Substitutions in a helical minibinder against a blue copper domain protein

Target, a blue (type 1) copper domain-containing protein from a Thermoleophilaceae bacterium: MRRLPPLALLAGILAGCGGGGDDEPGRTLSVEAGAPVPVSAKEYSFDPKTIIVASPGPVLFMLKNEGGLAHDLTVTKDGKELGGVAAFAGRGKTKGGAVELPPGEYEFVCSVGDHEQLGMKGKLRVR

Starting binder, 63 residues: GLSEKEQIKKMMLEVYEDYAKEFFKKAEKGEASKKEIRMFAIFNRFMRWFFKENYGEEFKEKQ

Computed backbone of the complex, before any changes:
Amino acid sequence: MRRLPPLALLAGILAGCGGGGDDEPGRTLSVEAGAPVPVSAKEYSFDPKTIIVASPGPVLFMLKNEGGLAHDLTVTKDGKELGGVAAFAGRGKTKGGAVELPPGEYEFVCSVGDHEQLGMKGKLRVR
Amino acid sequence: GLSEKEQIKKMMLEVYEDYAKEFFKKAEKGEASKKEIRMFAIFNRFMRWFFKENYGEEFKEKQ
């Protein structure tokens, strides 16, 4: 069984997400070790809402801001912030951030203003 | 236009360059944390793998 190449994952970032997927129950994205993790942000959600990384190690997030407000992606575990993508504004702009994650269960949130409380969060599993 | 494959390469380079620029801006002021230094190292390692794997190219890190 072939694995999805990183280029196929990144093609979604170039195309931009339409409306339908953003309003649905959360999408799950599974990535191979070493693959970039594409995430779209808008008011007030991430797409995908669940991410599974196949092995521990470095994780590169590629966050596309599709909204009008600033957004970040902050990985947390047990209330501790572990890193992610720093806050930025600009509809259609993409920024990256890398963090090393041991095996475990994490959350990722937007830490800008009250966005997490408005539902801007997701789950991340590193196997 | 560029092909989809080349568009992805360009996007990855732009994202990396922006990240590196902000990192070195902090580092020049003595404000880069140990965590930020590690995150940049992780990013560089990922870029080397990504370019080799997908383009057969050696990635040149920002200095």
């Amino acid at each position: 069984m072939r694995r999805l190449p990183p280029l196929a994952l990144l093609a979604g970032i170039l195309a931009g997400c339409g409306g339908g997927g953003d309003d649905e129950p959360g999408r799950t994205l599974s990535v191979e070790a070493g693959a970039p993790v594409p995430v779209s942000a808008k008011e007030y959600s991430f797409d995908p809402k669940t991410i599974i990384v196949a092995s521990p190690g470095p994780v590169l997030f590629m966050l596309k801001n599709e909204g009008g407000l600033a957004h970040d992606l902050t990985v947390t575990k047990d209330g501790k912030e572990l890193g992610g993508v720093a806050a930025f504004a600009g509809r259609g702009k993409t920024k990256g951030g890398a963090v090393e994650l041991p095996p475990g269960e994490y959350e990722f949130v937007c830490s800008v203003g009250d966005h997490e409380q408005l539902g801007m969060k997701g789950k991340l599993r590193v196997r | 236009g560029l092909s989809e494959k080349e568009q992805i390469k360009k996007m990855m380079l732009e994202v990396y360059e922006d990240y590196a620029k902000e990192f070195f801006k902090k580092a020049e002021k003595g404000e880069a944390s140990k965590k930020e230094i590690r995150m940049f190292a992780i990013f560089n390692r990922f870029m080397r793998w990504f370019f080799k794997e997908n383009y057969g190219e050696e990635f040149k890190e920002k200095q």

The site lay mainly on the target's strands, at Pro58, Val59, Leu60, Met62 and the stretch from Thr94 to Glu100, beside a loop running from Ala33 to Pro36. The starting binder covered it with two helices and also touched the target's N-terminal segment around Leu7. No experimental measurements were used, and all structures and binding effects are computational predictions. Each variant was built on the template, meaning the best design up to that point, and compared with it.

1. E53K gave a much better predicted binder. Glu53, on the binder's second helix, had made no consistent contact, whereas Lys53 formed a hydrogen bond to the target backbone at Ala33. Binder Trp49 also came to rest against Ala33, while binder Val15 lost touch with target Thr94. Lysine can donate a hydrogen bond to a backbone carbonyl and glutamate normally cannot, so the substitution probably secured this end of the helix to the loop. The variant became the template.

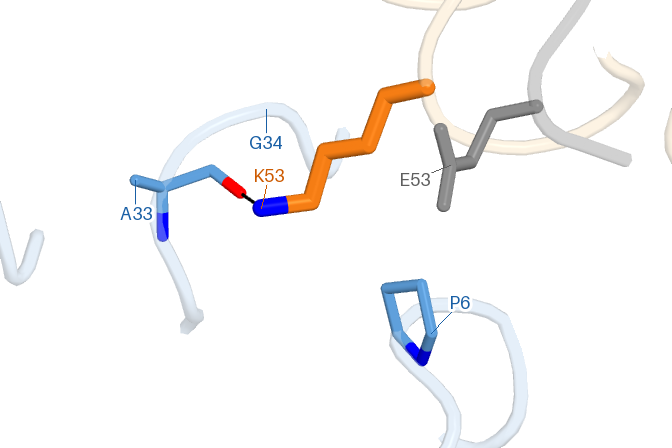
E53K near target Pro6, Ala33 and Gly34, with the old side chain in gray, the new one in orange and target residues in blue. In every panel, a dashed line is a polar contact in that particular model; the discussion ignores those that don't recur across predictions.

2. D18E left predicted affinity about the same. Asp18, on the binder's first helix, had formed a salt bridge with target Lys95. The longer Glu18 kept the charge but found no steady partner, and binder Ile8 lost its contact with target Leu10. The bridge itself therefore seemed dispensable, and the template was unchanged.

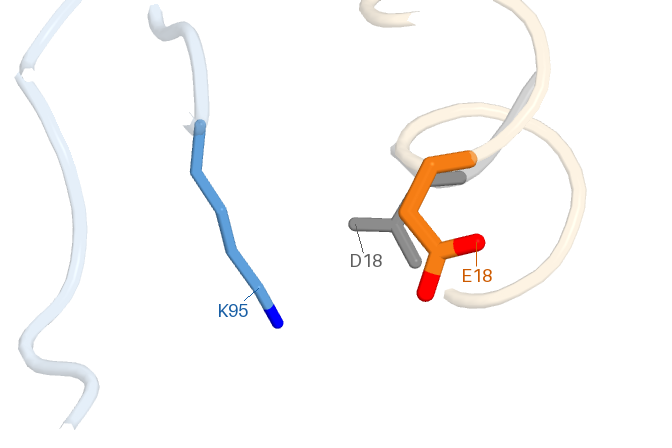
D18E beside target Lys95.

3. D18L was predicted to destabilize the complex severely. The variant could not be placed on the target with confidence, so there were no new contacts to set against the bridge from Asp18 to target Lys95. Since glutamate had lost that bridge without penalty, the more likely problem was exchanging an acidic, water-compatible side chain for a hydrophobic one next to a lysine. Asp18 stayed.

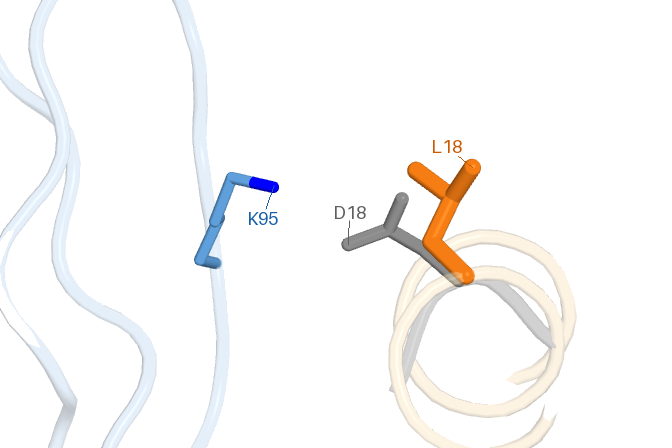
D18L beside target Lys95, with the variant superposed on the template's pose.

4. R45I was expected to reduce affinity sharply. Arg45, on the binder's second helix, had lain against target Pro58 and paired its charge with Glu100. Ile45 only grazed Pro58, and binder Trp49 lost its contact with target Ala33. A short, branched hydrocarbon offers neither the reach nor the charge of arginine, which plausibly explained the loss. The substitution was dropped.

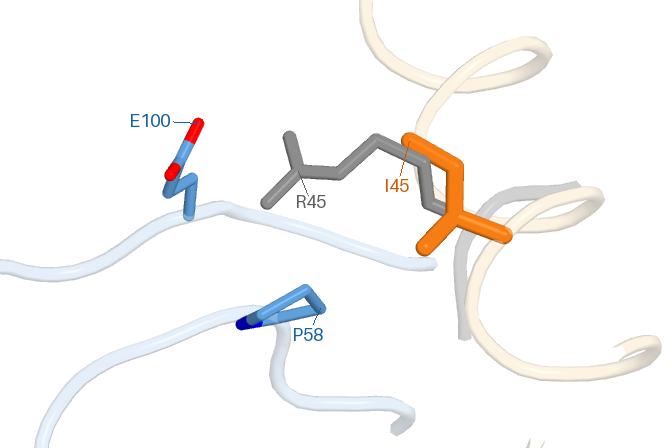
R45I with target Pro58 and Glu100.

5. With F43S, the design became a far poorer predicted binder. Phe43, on the second helix, had covered target Leu60, Gly96, Gly97 and Ala98, and the serine variant had no reliable bound position. Glycines leave a strand's backbone exposed as a flat surface that suits an aromatic ring. Serine was presumably too small and polar to cover it, and Phe43 was retained.

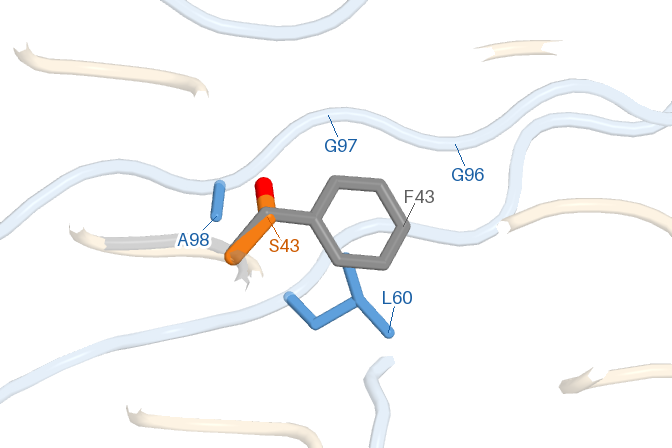
F43S over target Leu60, Gly96, Gly97 and Ala98, with the variant superposed on the template's pose.

6. F50L was predicted to destabilize the complex strongly. Phe50, on the second helix, had packed against target Pro36, whereas Leu50 met Gly34 and Leu60 and the whole binder shifted. Binder Ile8, Met11 and Val15 gained contacts with target Pro38, Thr94 and Gly96, respectively, while Ile8, Met12 and Ile42 lost theirs with target Leu10, Leu60 and Pro58. Aromatic rings stack well on proline, and this pairing may have held the binder in register. The template kept Phe50.

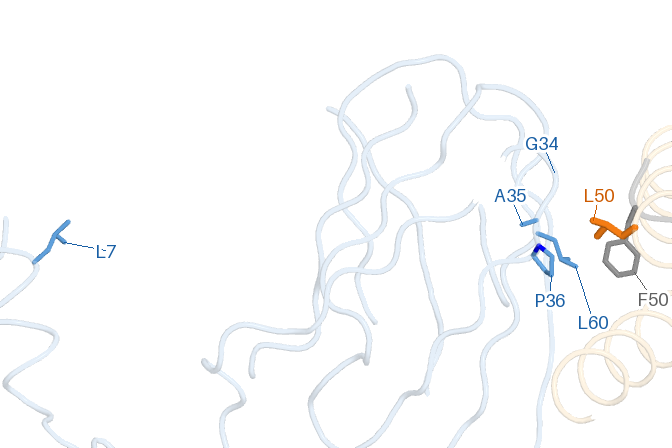
F50L among target Leu7, Gly34, Ala35, Pro36 and Leu60.

7. A large drop in affinity was expected for Y55R. Tyr55, on the binder's second helix, had only brushed target Leu7, yet the arginine variant yielded no trustworthy model of the complex. So slight a contact did not explain the result, although the ring may have supported the binder's own fold. The variant was set aside.

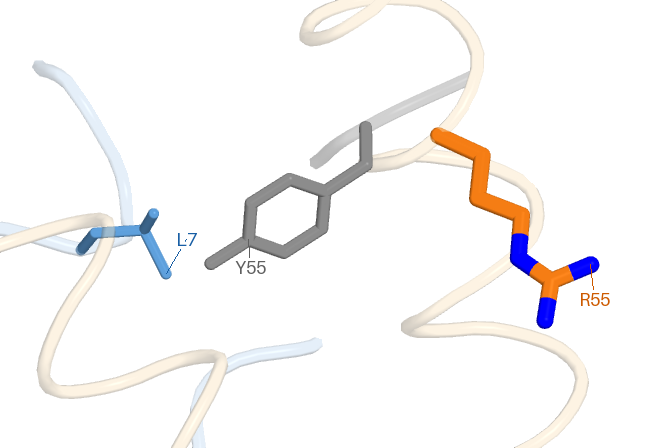
Y55R near target Leu7, with the variant superposed on the template's pose.

8. W49I was expected to enhance affinity. Trp49, on the second helix, had touched target Ala33, Gly34 and Pro58, whereas Ile49 made only a glancing contact with Pro58. These losses did not account for an improvement. One possibility was that the bulky indole had crowded the loop and a smaller side chain let the helix settle more easily. This variant, carrying E53K/W49I, became the template.

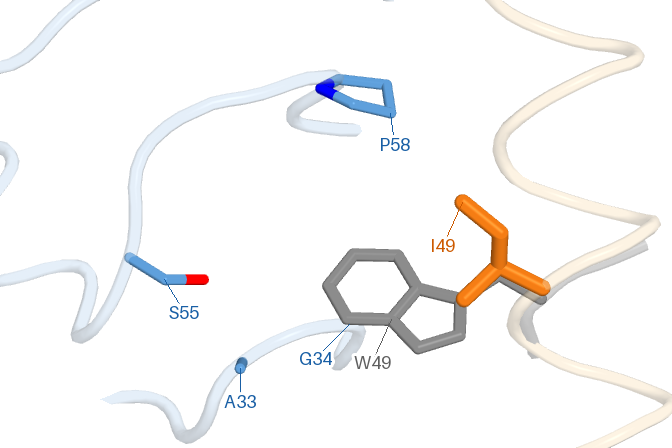
W49I with target Ala33, Gly34, Ser55 and Pro58.

9. F43W/R45K was predicted to stabilize the complex. In this template Phe43 had contacted target Leu60, Gly96 and Ala98, and Trp43 extended that coverage to Gly97. Lys45 preserved the salt bridge that Arg45 had made with target Glu100 and also lay against Pro58. Nearby, binder Met39 gained a contact with target Ala98. A broader ring on the flat strand and a flexible cation at its edge both made chemical sense, but neither substitution was tried alone, so the gain could not be assigned. Both were carried into the new template.

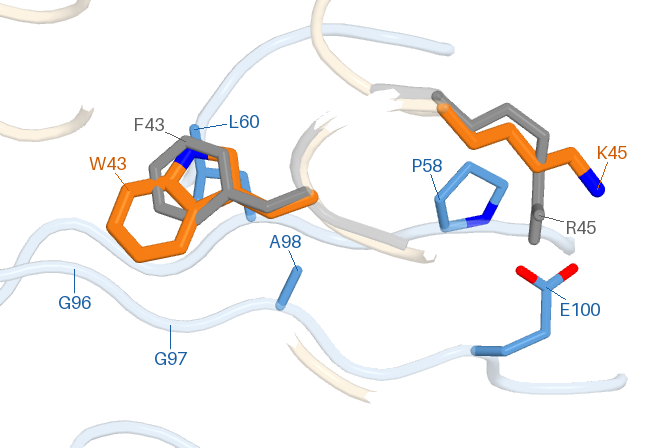
F43W/R45K against target Pro58, Leu60, Gly96, Gly97, Ala98 and Glu100.

10. I42T produced a much poorer predicted binder. Ile42, on the second helix, had packed among target Pro58, Ala98, Val99 and Glu100, and no dependable pose emerged for the threonine variant. Threonine keeps the branched shape but is smaller and brings a hydroxyl into a largely nonpolar contact, which may have made the fit less secure. Ile42 remained.

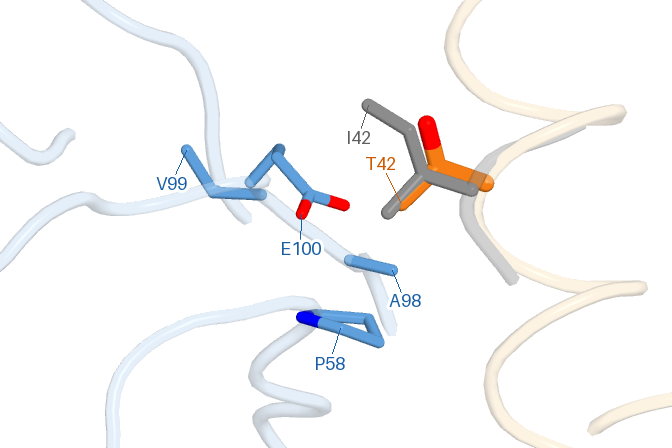
I42T among target Pro58, Ala98, Val99 and Glu100, with the variant superposed on the template's pose.

11. K45T was expected to reduce affinity. Binder Lys45 had supplied both packing on target Pro58 and a salt bridge to Glu100, while Thr45 scarcely reached Pro58 and made no bridge. Together with R45I, this suggested that the position needed a long, positively charged side chain, since short neutral ones fell behind whether polar or hydrophobic. The template kept Lys45.

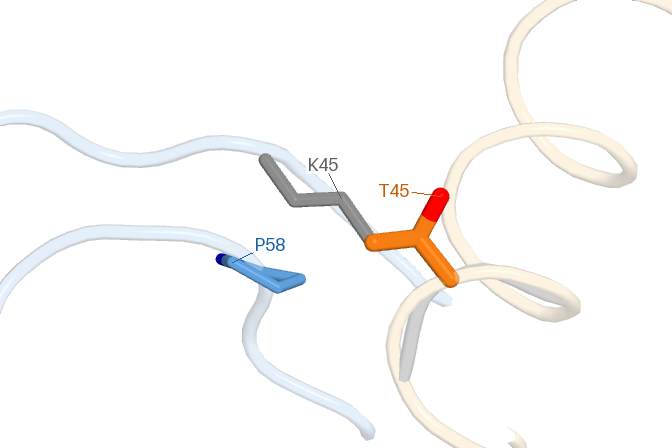
K45T beside target Pro58, with the template binder superposed on the variant's pose.

12. Y19F was neither a better nor a poorer predicted binder. Tyr19, on the first helix, had touched target Gly96 in the starting design but had no steady contact in this template, and Phe19 had none either. Removing the hydroxyl apparently cost nothing at the interface. The substitution was not adopted.

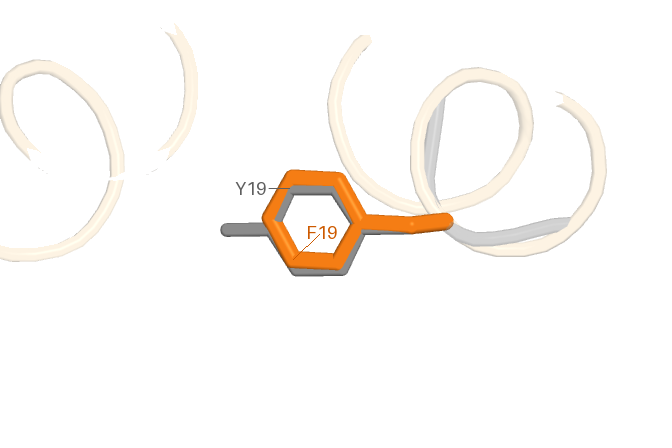
Y19F, with no target residue close enough to be drawn.

13. I8L/I42T had no appreciable effect on predicted affinity. On the first helix, Ile8 had lacked a steady contact and Leu8 just reached target Pro36. Thr42 kept the contacts of Ile42 with target Pro58, Ala98, Val99 and Glu100, and binder Ile49 packed more fully on Pro58. Threonine could thus occupy this position in the model, despite the large loss with I42T alone. The contacts did not show why the two variants differed, which weakened the case that isoleucine was strictly required. The template stood.

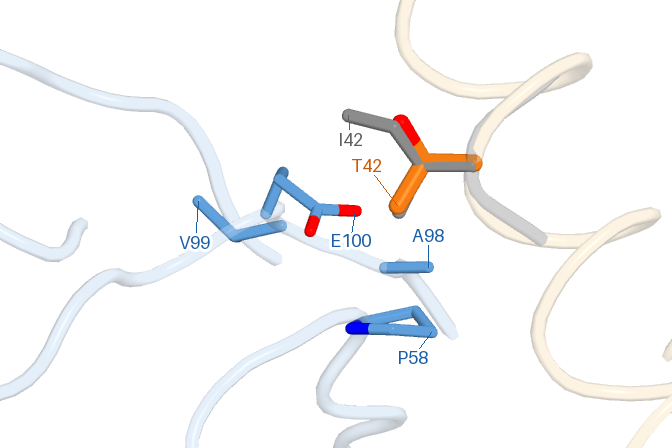
I42T among target Pro58, Ala98, Val99 and Glu100, with the template binder superposed on the variant's pose.

14. R38F was predicted to destabilize the complex. Arg38, on the binder's second helix, had been in marginal contact with target Glu100, and Phe38 made no lasting contact. Even without a salt bridge, a positive charge near that glutamate may have helped, whereas a phenyl ring found nothing on the target to pack against. Arg38 was kept.

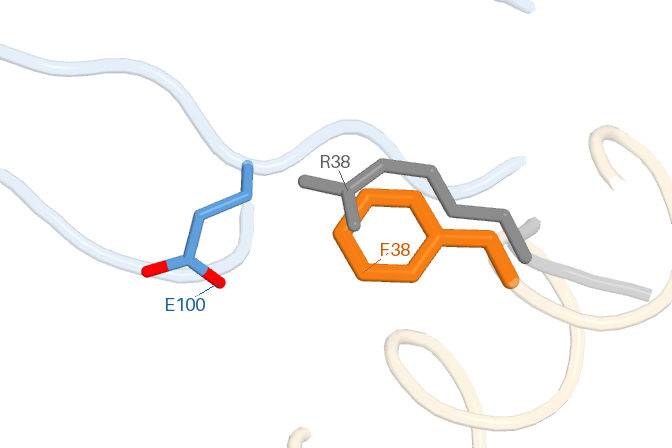
R38F near target Glu100.

15. V15E/M39S gave a far poorer predicted binder. Val15, on the first helix, had packed against target Met62, Thr94 and Lys95, and Glu15 retained only Met62. Met39, on the second helix, had covered target Gly97 and Ala98, while Ser39 merely skimmed Ala98. Binder Met11 also lost target Met62 and the bridge from Asp18 to target Lys95 disappeared, though binder Ile49 gained packing on Pro58. Both substitutions replaced nonpolar packing with polar groups, and either or both could have caused the loss. Neither was carried forward.

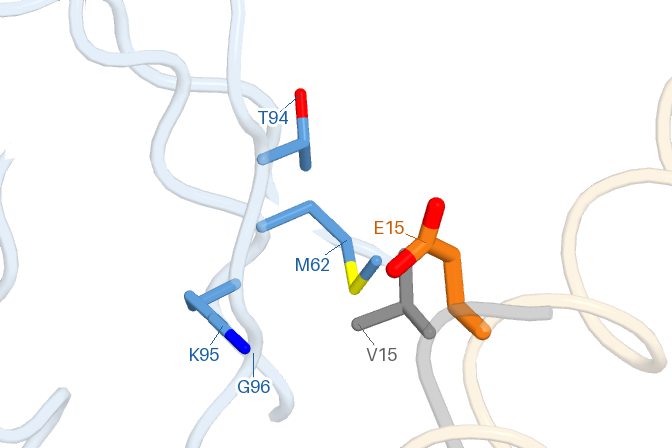
V15E with target Met62, Thr94, Lys95 and Gly96.

16. I8L/Y19F left the predicted stability of the complex essentially unchanged. Binder Leu8 again made a faint contact with target Pro36 where Ile8 had made none, and position 19 stayed out of steady contact with either ring. Both positions appeared peripheral and tolerant of conservative changes, and the template was retained.

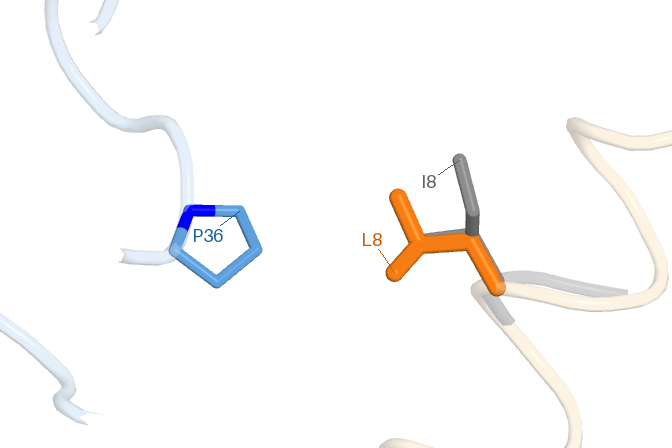
I8L near target Pro36.

The best design was variant 9, which carried F43W/R45K/W49I/E53K. It was a far better predicted binder than the starting design, and its interface was modelled with confidence.

Final binder: GLSEKEQIKKMMLEVYEDYAKEFFKKAEKGEASKKEIRMFAIWNKFMRIFFKKNYGEEFKEKQ

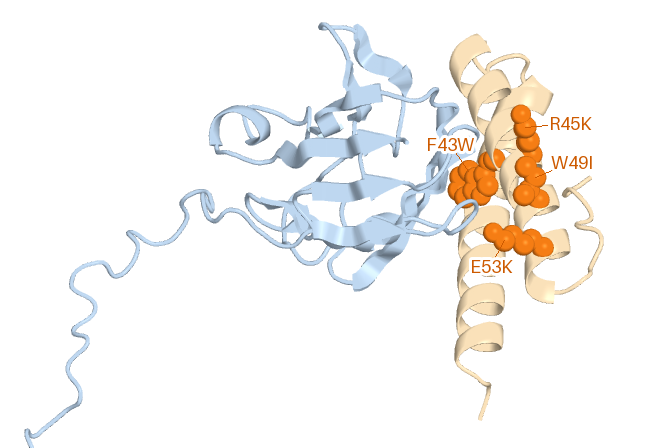
The whole final complex, with the target in pale blue, the binder in pale orange and the side chains that differ from the start as orange spheres.

The predictions favored a nonpolar center laid across the target's strands and adjoining loop. Binder position 43 suited a large aromatic ring over target Leu60 and Gly96 to Ala98, and position 50 preferred phenylalanine to leucine against Pro36. Binder Phe46, which was never varied, spanned the target's Gly34 to Pro36 loop, Pro58 and Leu60. Around these rings, binder Met11, Met12 and Val15 covered target Met62, while Met39 and Ile42 met the strand around Ala98. Isoleucine was the safer choice at 42, although the evidence against threonine was mixed.

At the edges, the predictions favored lysine at binder position 53 for the target backbone at Ala33, lysine or arginine at 45 for Glu100, arginine at 38, and an acidic residue at 18 near Lys95. Isoleucine was preferred to tryptophan at 49, and Tyr55 was worth keeping despite its minimal contact. They argued against serine at 43, short neutral side chains at 45, leucine at 18, phenylalanine at 38, arginine at 55, and making positions 15 and 39 polar together.